# Side-chain changes in a nanobody directed at a ribonuclease P protein

The nanobody covered a patch of β-strands, with adjoining helices and loops, on the ribonuclease P protein component of a Clostridiales bacterium. This surface offered small hydrophobic side chains, exposed backbone groups and several basic residues. All structures and binding effects described here were predicted by computation, and none was measured.

Target sequence: MKINTIRENHLFTRTYKKGKTSVQKPLVVYFLKDSRRSTGLRVGLTVNKKLGGAVERNRVRRILREAFRTIVLAYPELQQSGGLMIIVARSAAFGSQVKTQDMTVALKRALENLGLV

Starting nanobody sequence: QVQLQQSGGGLVQAGGSLRLSCAASGRTFSIVASGWFRQAPGKEREFVGGIDLVGDSITYADSVRGRFTISRDDAKATVYLQMNSLKPEDTAVYYCATRTIGVGRISDQEGLIWGQGTQVTVSS

Residues were numbered sequentially along each chain, without an antibody numbering scheme. In the starting model, the binder's CDR1 loop lay along target strand residues T21 to V23, CDR2 met target V28, R90 and S91, and CDR3 reached target K17. Each mutant was built from and compared with the working design, the best one at that point.

## 1. S30E

Binder S30, in CDR1, formed a hydrogen bond from its backbone to target T21. Glutamate here was predicted to be severely damaging. The mutant could not be placed reliably on the target. Because the original bond used the backbone, the longer, charged side chain may have hindered the loop's close approach.

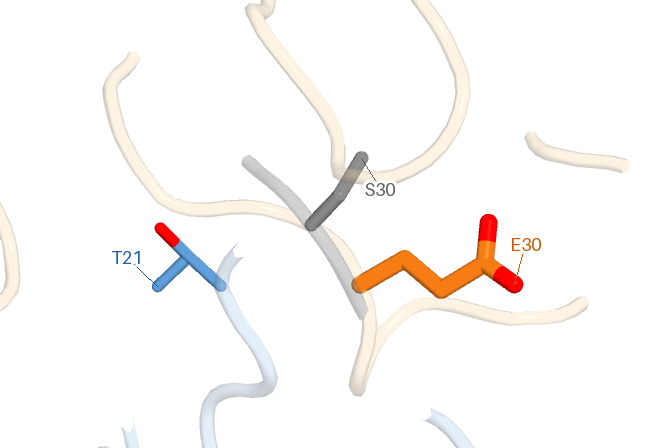
S30E beside target T21, with the old side chain in gray, the new one in orange and the target residue in blue. Dashes in these pictures mark polar contacts in a single prediction; the text follows the consensus of the predictions, so the two can differ.

## 2. G102Q

This change added a side chain to binder G102 in CDR3, which shared a backbone hydrogen bond with target K17. A large predicted loss followed, and no dependable binding arrangement emerged. Glycine fits tight spaces and adopts backbone angles unfavorable to other residues, and either property might have mattered.

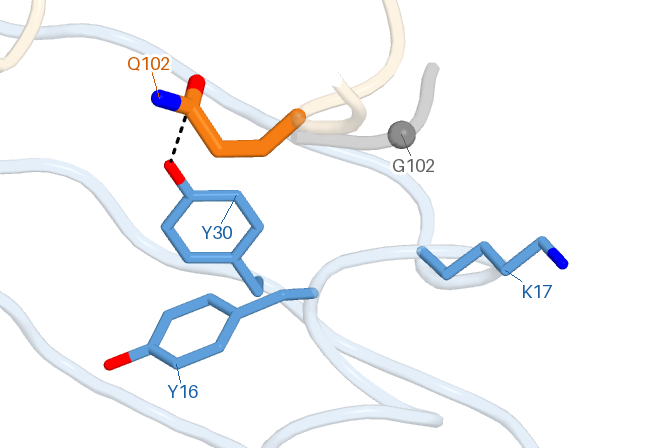
G102Q with target Y16, K17 and Y30.

## 3. V32F

In CDR1, binder V32 rested against target T21. Phenylalanine was predicted to be highly damaging, and the binder's position became uncertain. The rigid ring was probably too bulky for the space beside the target strand.

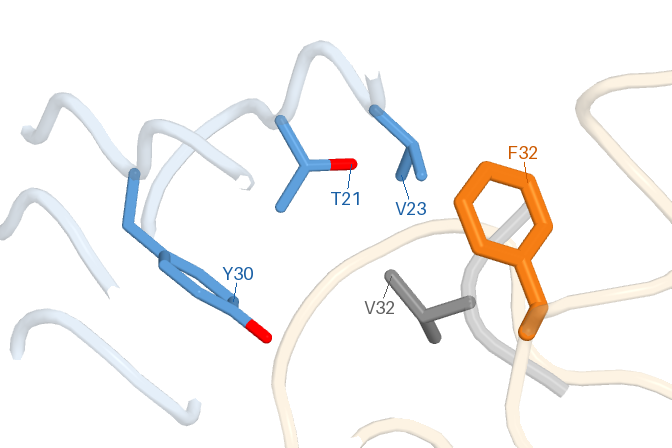
V32F with target T21, V23 and Y30.

## 4. L53D+G102P+V103I

Binder L53 and G102 made backbone hydrogen bonds to target R90 and K17, respectively, while binder V103 grazed target Y16 and K17. Together the changes produced a large predicted loss, with no trustworthy complex to inspect. Proline restricts the backbone and lacks an amide hydrogen, making G102P a plausible cause, but its effect was not isolated.

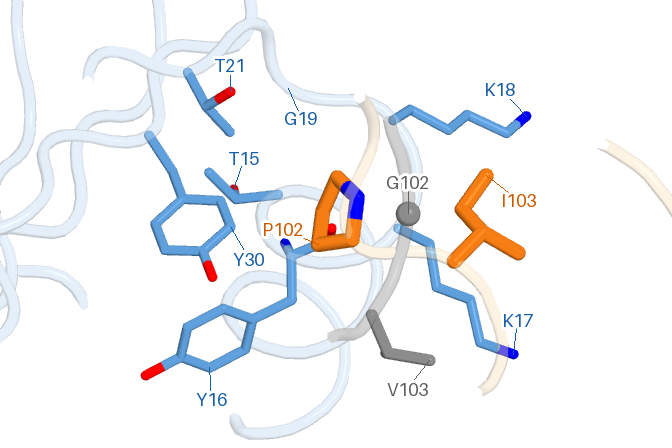
G102P+V103I laid onto the earlier design's pose, with target T15 to G19, T21 and Y30.

## 5. F29V

Binder F29, in CDR1, lay against target S22 and N113 and paired its backbone with that of target V23. Valine was predicted to be strongly damaging, and the model settled on no clear orientation. A short, β-branched side chain probably could not span the surface covered by the ring.

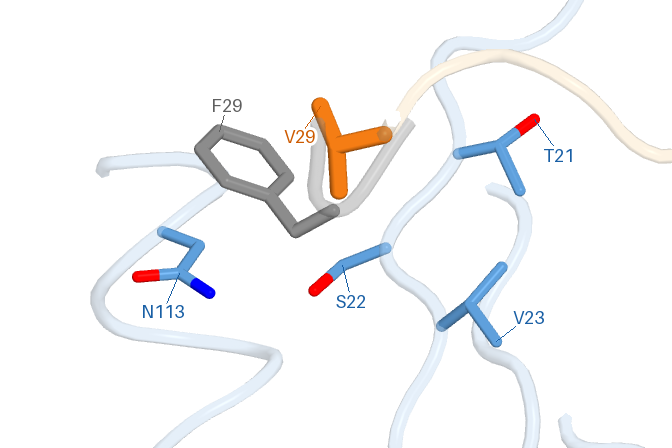
F29V with target T21, S22, V23 and N113.

## 6. V32I

This change lengthened binder V32, which contacted target T21, by one carbon. It was predicted to be advantageous and entered the working design. I32 kept the same partner, so the contacts alone did not explain the gain. Given the phenylalanine result, the site seemed to reward a little more aliphatic volume while excluding a ring.

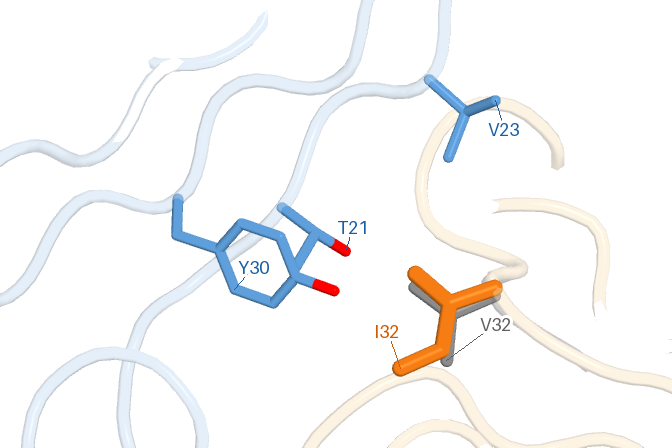
V32I with target T21, V23 and Y30.

## 7. I101T

Binder I101, in CDR3, leaned on target K18 and G19. Threonine brought a predicted gain and was carried forward alongside V32I.

T101 only brushed target Y16, K17 and G19, but its neighbor changed partners. Binder G102 gave up its backbone bond with target K17 and instead hydrogen-bonded to the backbone of target Y16 and to target Y30. The smaller, more polar residue may therefore have helped indirectly, by letting the loop settle differently.

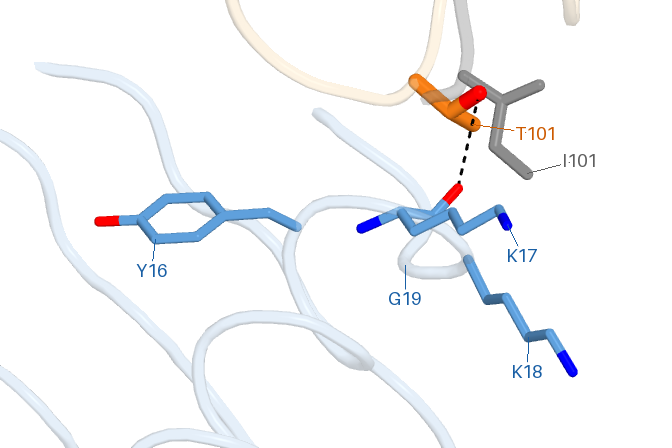
I101T with target Y16, K17, K18 and G19.

## 8. G102M

Methionine replaced binder G102, whose backbone now bonded to target Y16 and Y30. The predicted loss was large, and the complex could not be modelled with confidence. Polar glutamine and nonpolar methionine had fared alike, suggesting a constraint of space or backbone shape more than of polarity.

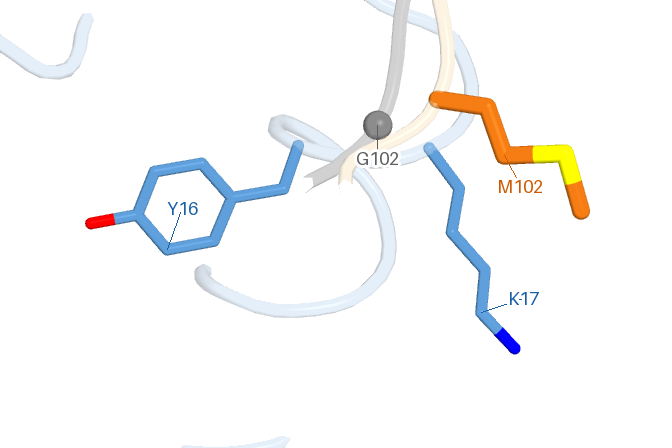
G102M with target Y16 and K17.

## 9. V54R

Binder V54, in CDR2, made a hydrophobic contact with V28 on a target strand. Arginine was predicted to be very damaging and left the binding mode unresolved. A long cationic side chain probably suited neither this nonpolar spot nor the nearby target R90.

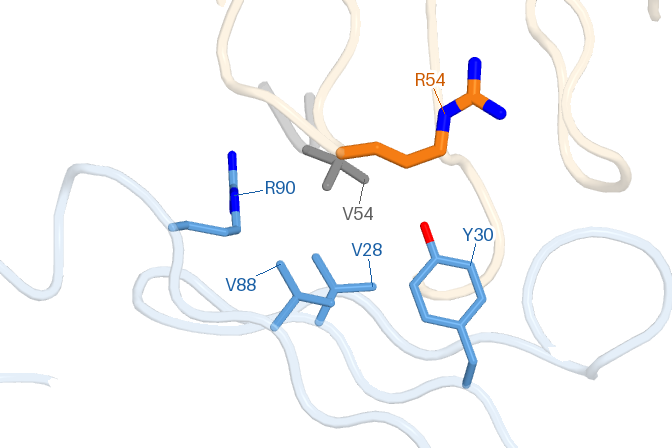
V54R with target V28, Y30, V88 and R90.

## 10. V54A

Here binder V54, the partner of target V28, was trimmed to a methyl group. The result was a predicted loss, though smaller than with arginine. A54 made only glancing contact with target V28, Y30, V88 and R90, consistent with an underfilled hydrophobic site.

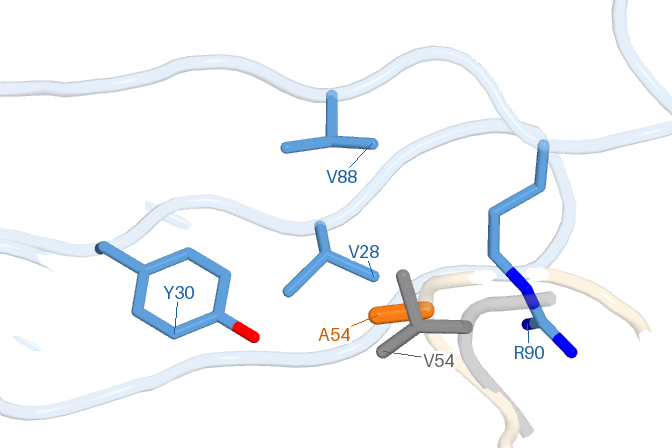
V54A with target V28, Y30, V88 and R90.

## 11. F29I

Isoleucine replaced the binder F29 ring that covered target S22 and N113. The change was predicted to be damaging. I29 kept the backbone bond with target V23 and the contact with N113, but no longer lay against S22. A new hydrogen bond from binder R27 to the target T21 backbone apparently did not compensate.

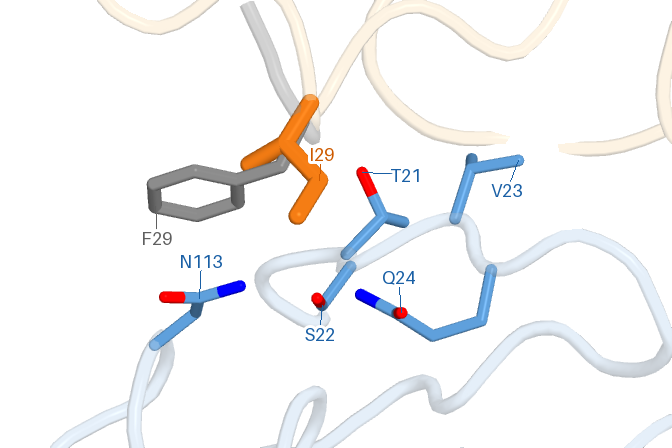
F29I with target T21 to Q24 and N113.

## 12. F29Y

This mutant added a hydroxyl to binder F29, which engaged target S22, V23 and N113. Tyrosine was predicted to be tolerated, with essentially no change, and the working design kept phenylalanine. Y29 preserved those contacts and added a hydrogen bond to the target N113 backbone. That bond may only have repaid the cost of removing water from the hydroxyl.

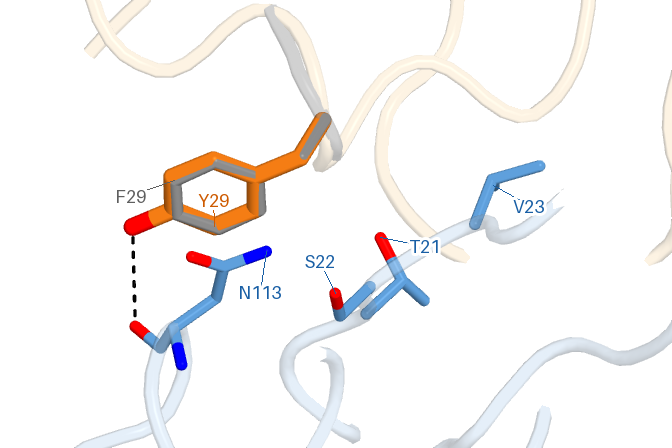
F29Y with target T21, S22, V23 and N113.

## 13. F29N

A small amide took the place of the binder F29 ring beside target S22 and N113. This gave a predicted loss. Like isoleucine, N29 retained target V23 and N113 as partners but lost S22. Across the series, an aromatic ring appeared best able to reach S22 and N113 together.

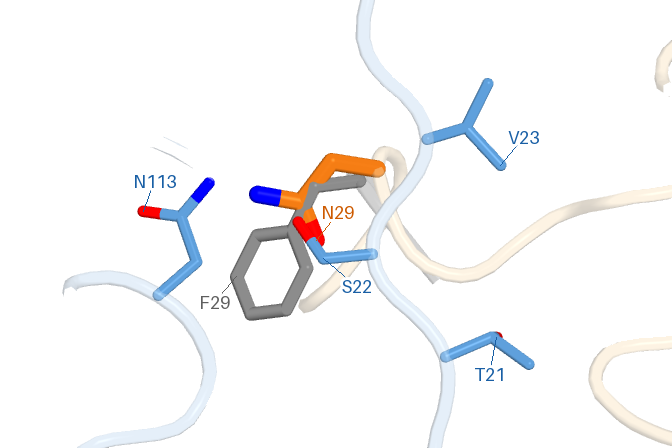
F29N with target T21, S22, V23 and N113.

## 14. D56L+T101S+E110Q

Binder D56, in CDR2, formed a salt bridge with target R90 and both touched and hydrogen-bonded to target S91. In CDR3, T101 skimmed target Y16, K17 and G19, whereas E110 had no persistent partner. The combination was predicted to be severely damaging and yielded no reliable complex. Leucine cannot reproduce aspartate's polar interactions, so D56L was a likely contributor, although it was never tested alone.

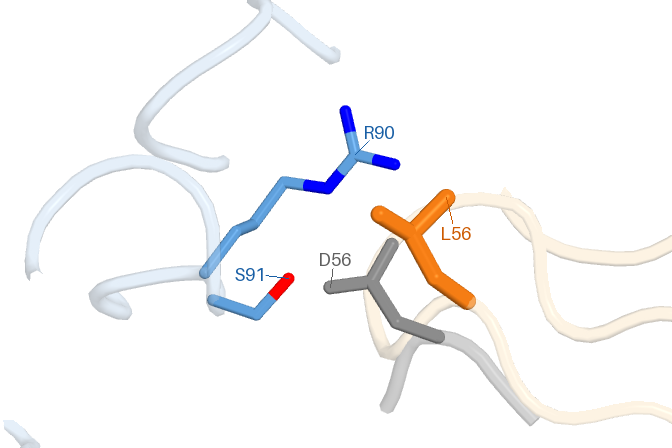
D56L laid onto the earlier design's pose, with target R90 and S91.

## 15. V103G

In the working design, binder V103 of CDR3 sat against Y16 on a target helix. Removing its side chain caused a large predicted loss. G103 scarcely reached target Y16 and K17, and binder G102 lost its hydrogen bond to target Y30. Valine had probably both supplied hydrophobic contact and steadied the neighboring backbone.

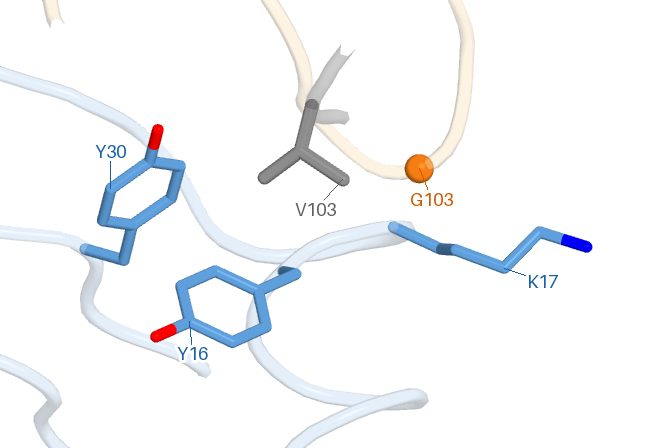
V103G with target Y16, K17 and Y30.

## 16. G55Y+T101S+V103I

Binder G55, in CDR2, had no stable target contact, T101 lightly touched target Y16, K17 and G19, and binder V103 rested on target Y16. The mutant was predicted to be advantageous and became the working design.

Binder Y55 now lay against target loop residue N48, S101 hydrogen-bonded to the target K17 backbone, and I103 maintained the contact with target Y16. Any of these could have contributed. T101S and V103I had each appeared in a damaging combination, showing that a group's outcome need not apply to every member.

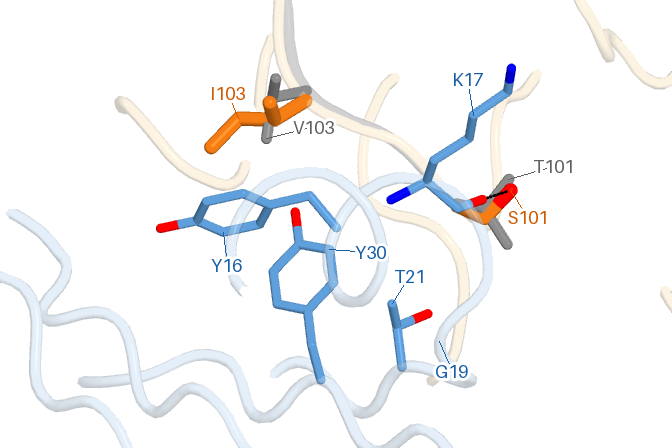
T101S+V103I with target Y16, K17, G19, T21 and Y30.

## 17. S30K+V54I+D56F

Binder S30 bonded through its backbone to target T21, V54 now contacted target V28 and V88, and D56 engaged target R90 and S91. Changing them together led to a large predicted loss, and the working design was retained. No credible placement was found. Removal of the salt bridge was a plausible cause, but crowding at binder position 30 or 54 could not be excluded.

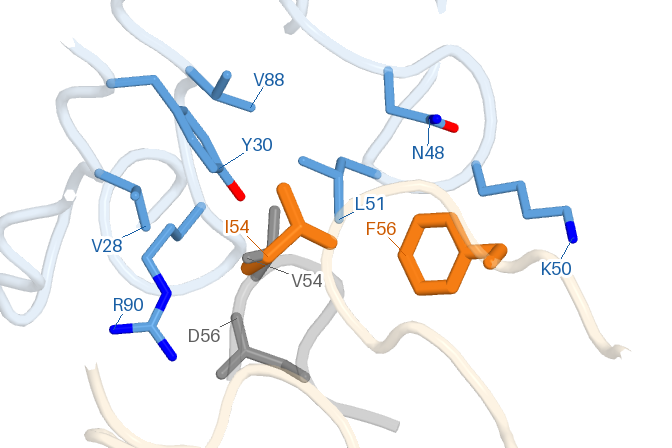
V54I+D56F with target residues including V28, Y30, N48, V88 and R90.

## The final design and the target's preferences

The best design overall carried V32I+G55Y+I101S+V103I. It showed a large predicted gain over the starting nanobody, and its interface was modelled with confidence.

Final nanobody sequence: QVQLQQSGGGLVQAGGSLRLSCAASGRTFSIIASGWFRQAPGKEREFVGGIDLVYDSITYADSVRGRFTISRDDAKATVYLQMNSLKPEDTAVYYCATRTSGIGRISDQEGLIWGQGTQVTVSS

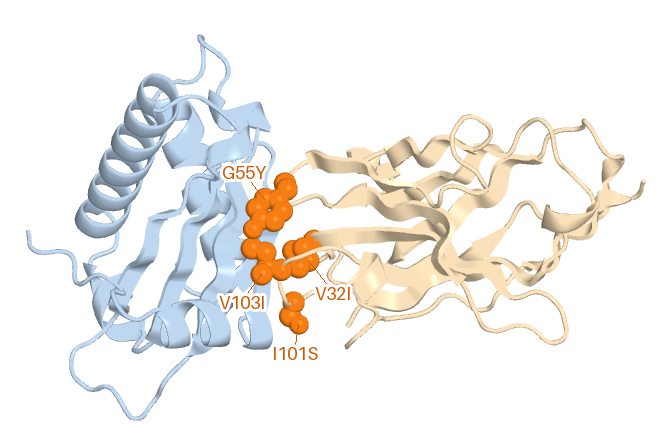
The final complex, with the target in pale blue, the binder in pale orange and side chains that differ from the start as orange spheres.

In CDR1, the predictions favored phenylalanine or tyrosine at binder position 29, spanning target S22 and N113 while the backbone paired with target V23. Beside target T21, they preferred serine to glutamate at binder position 30, and isoleucine to valine or phenylalanine at 32.

In CDR2, they favored valine at 54 against target V28 and V88, and aspartate at 56 beside target R90 and S91, although D56 was changed only in combinations. The binder L53 backbone also held target R90, and Y55 extended the interface to target N48.

In CDR3, they favored glycine at 102, with its backbone bonded to target Y16 and Y30. It was best flanked by a small hydroxyl-bearing residue at 101 and a branched hydrophobic one at 103, while the binder T100 backbone bonded to target T21.

The predictions thus favored close backbone hydrogen bonding supported by well-fitted side chains. They argued against a side chain at binder position 102, loss of the one at 103, a non-aromatic residue at 29, a ring at 32, long charged residues at 30 or 54, shrinking 54 and, more tentatively, removing the acid at 56.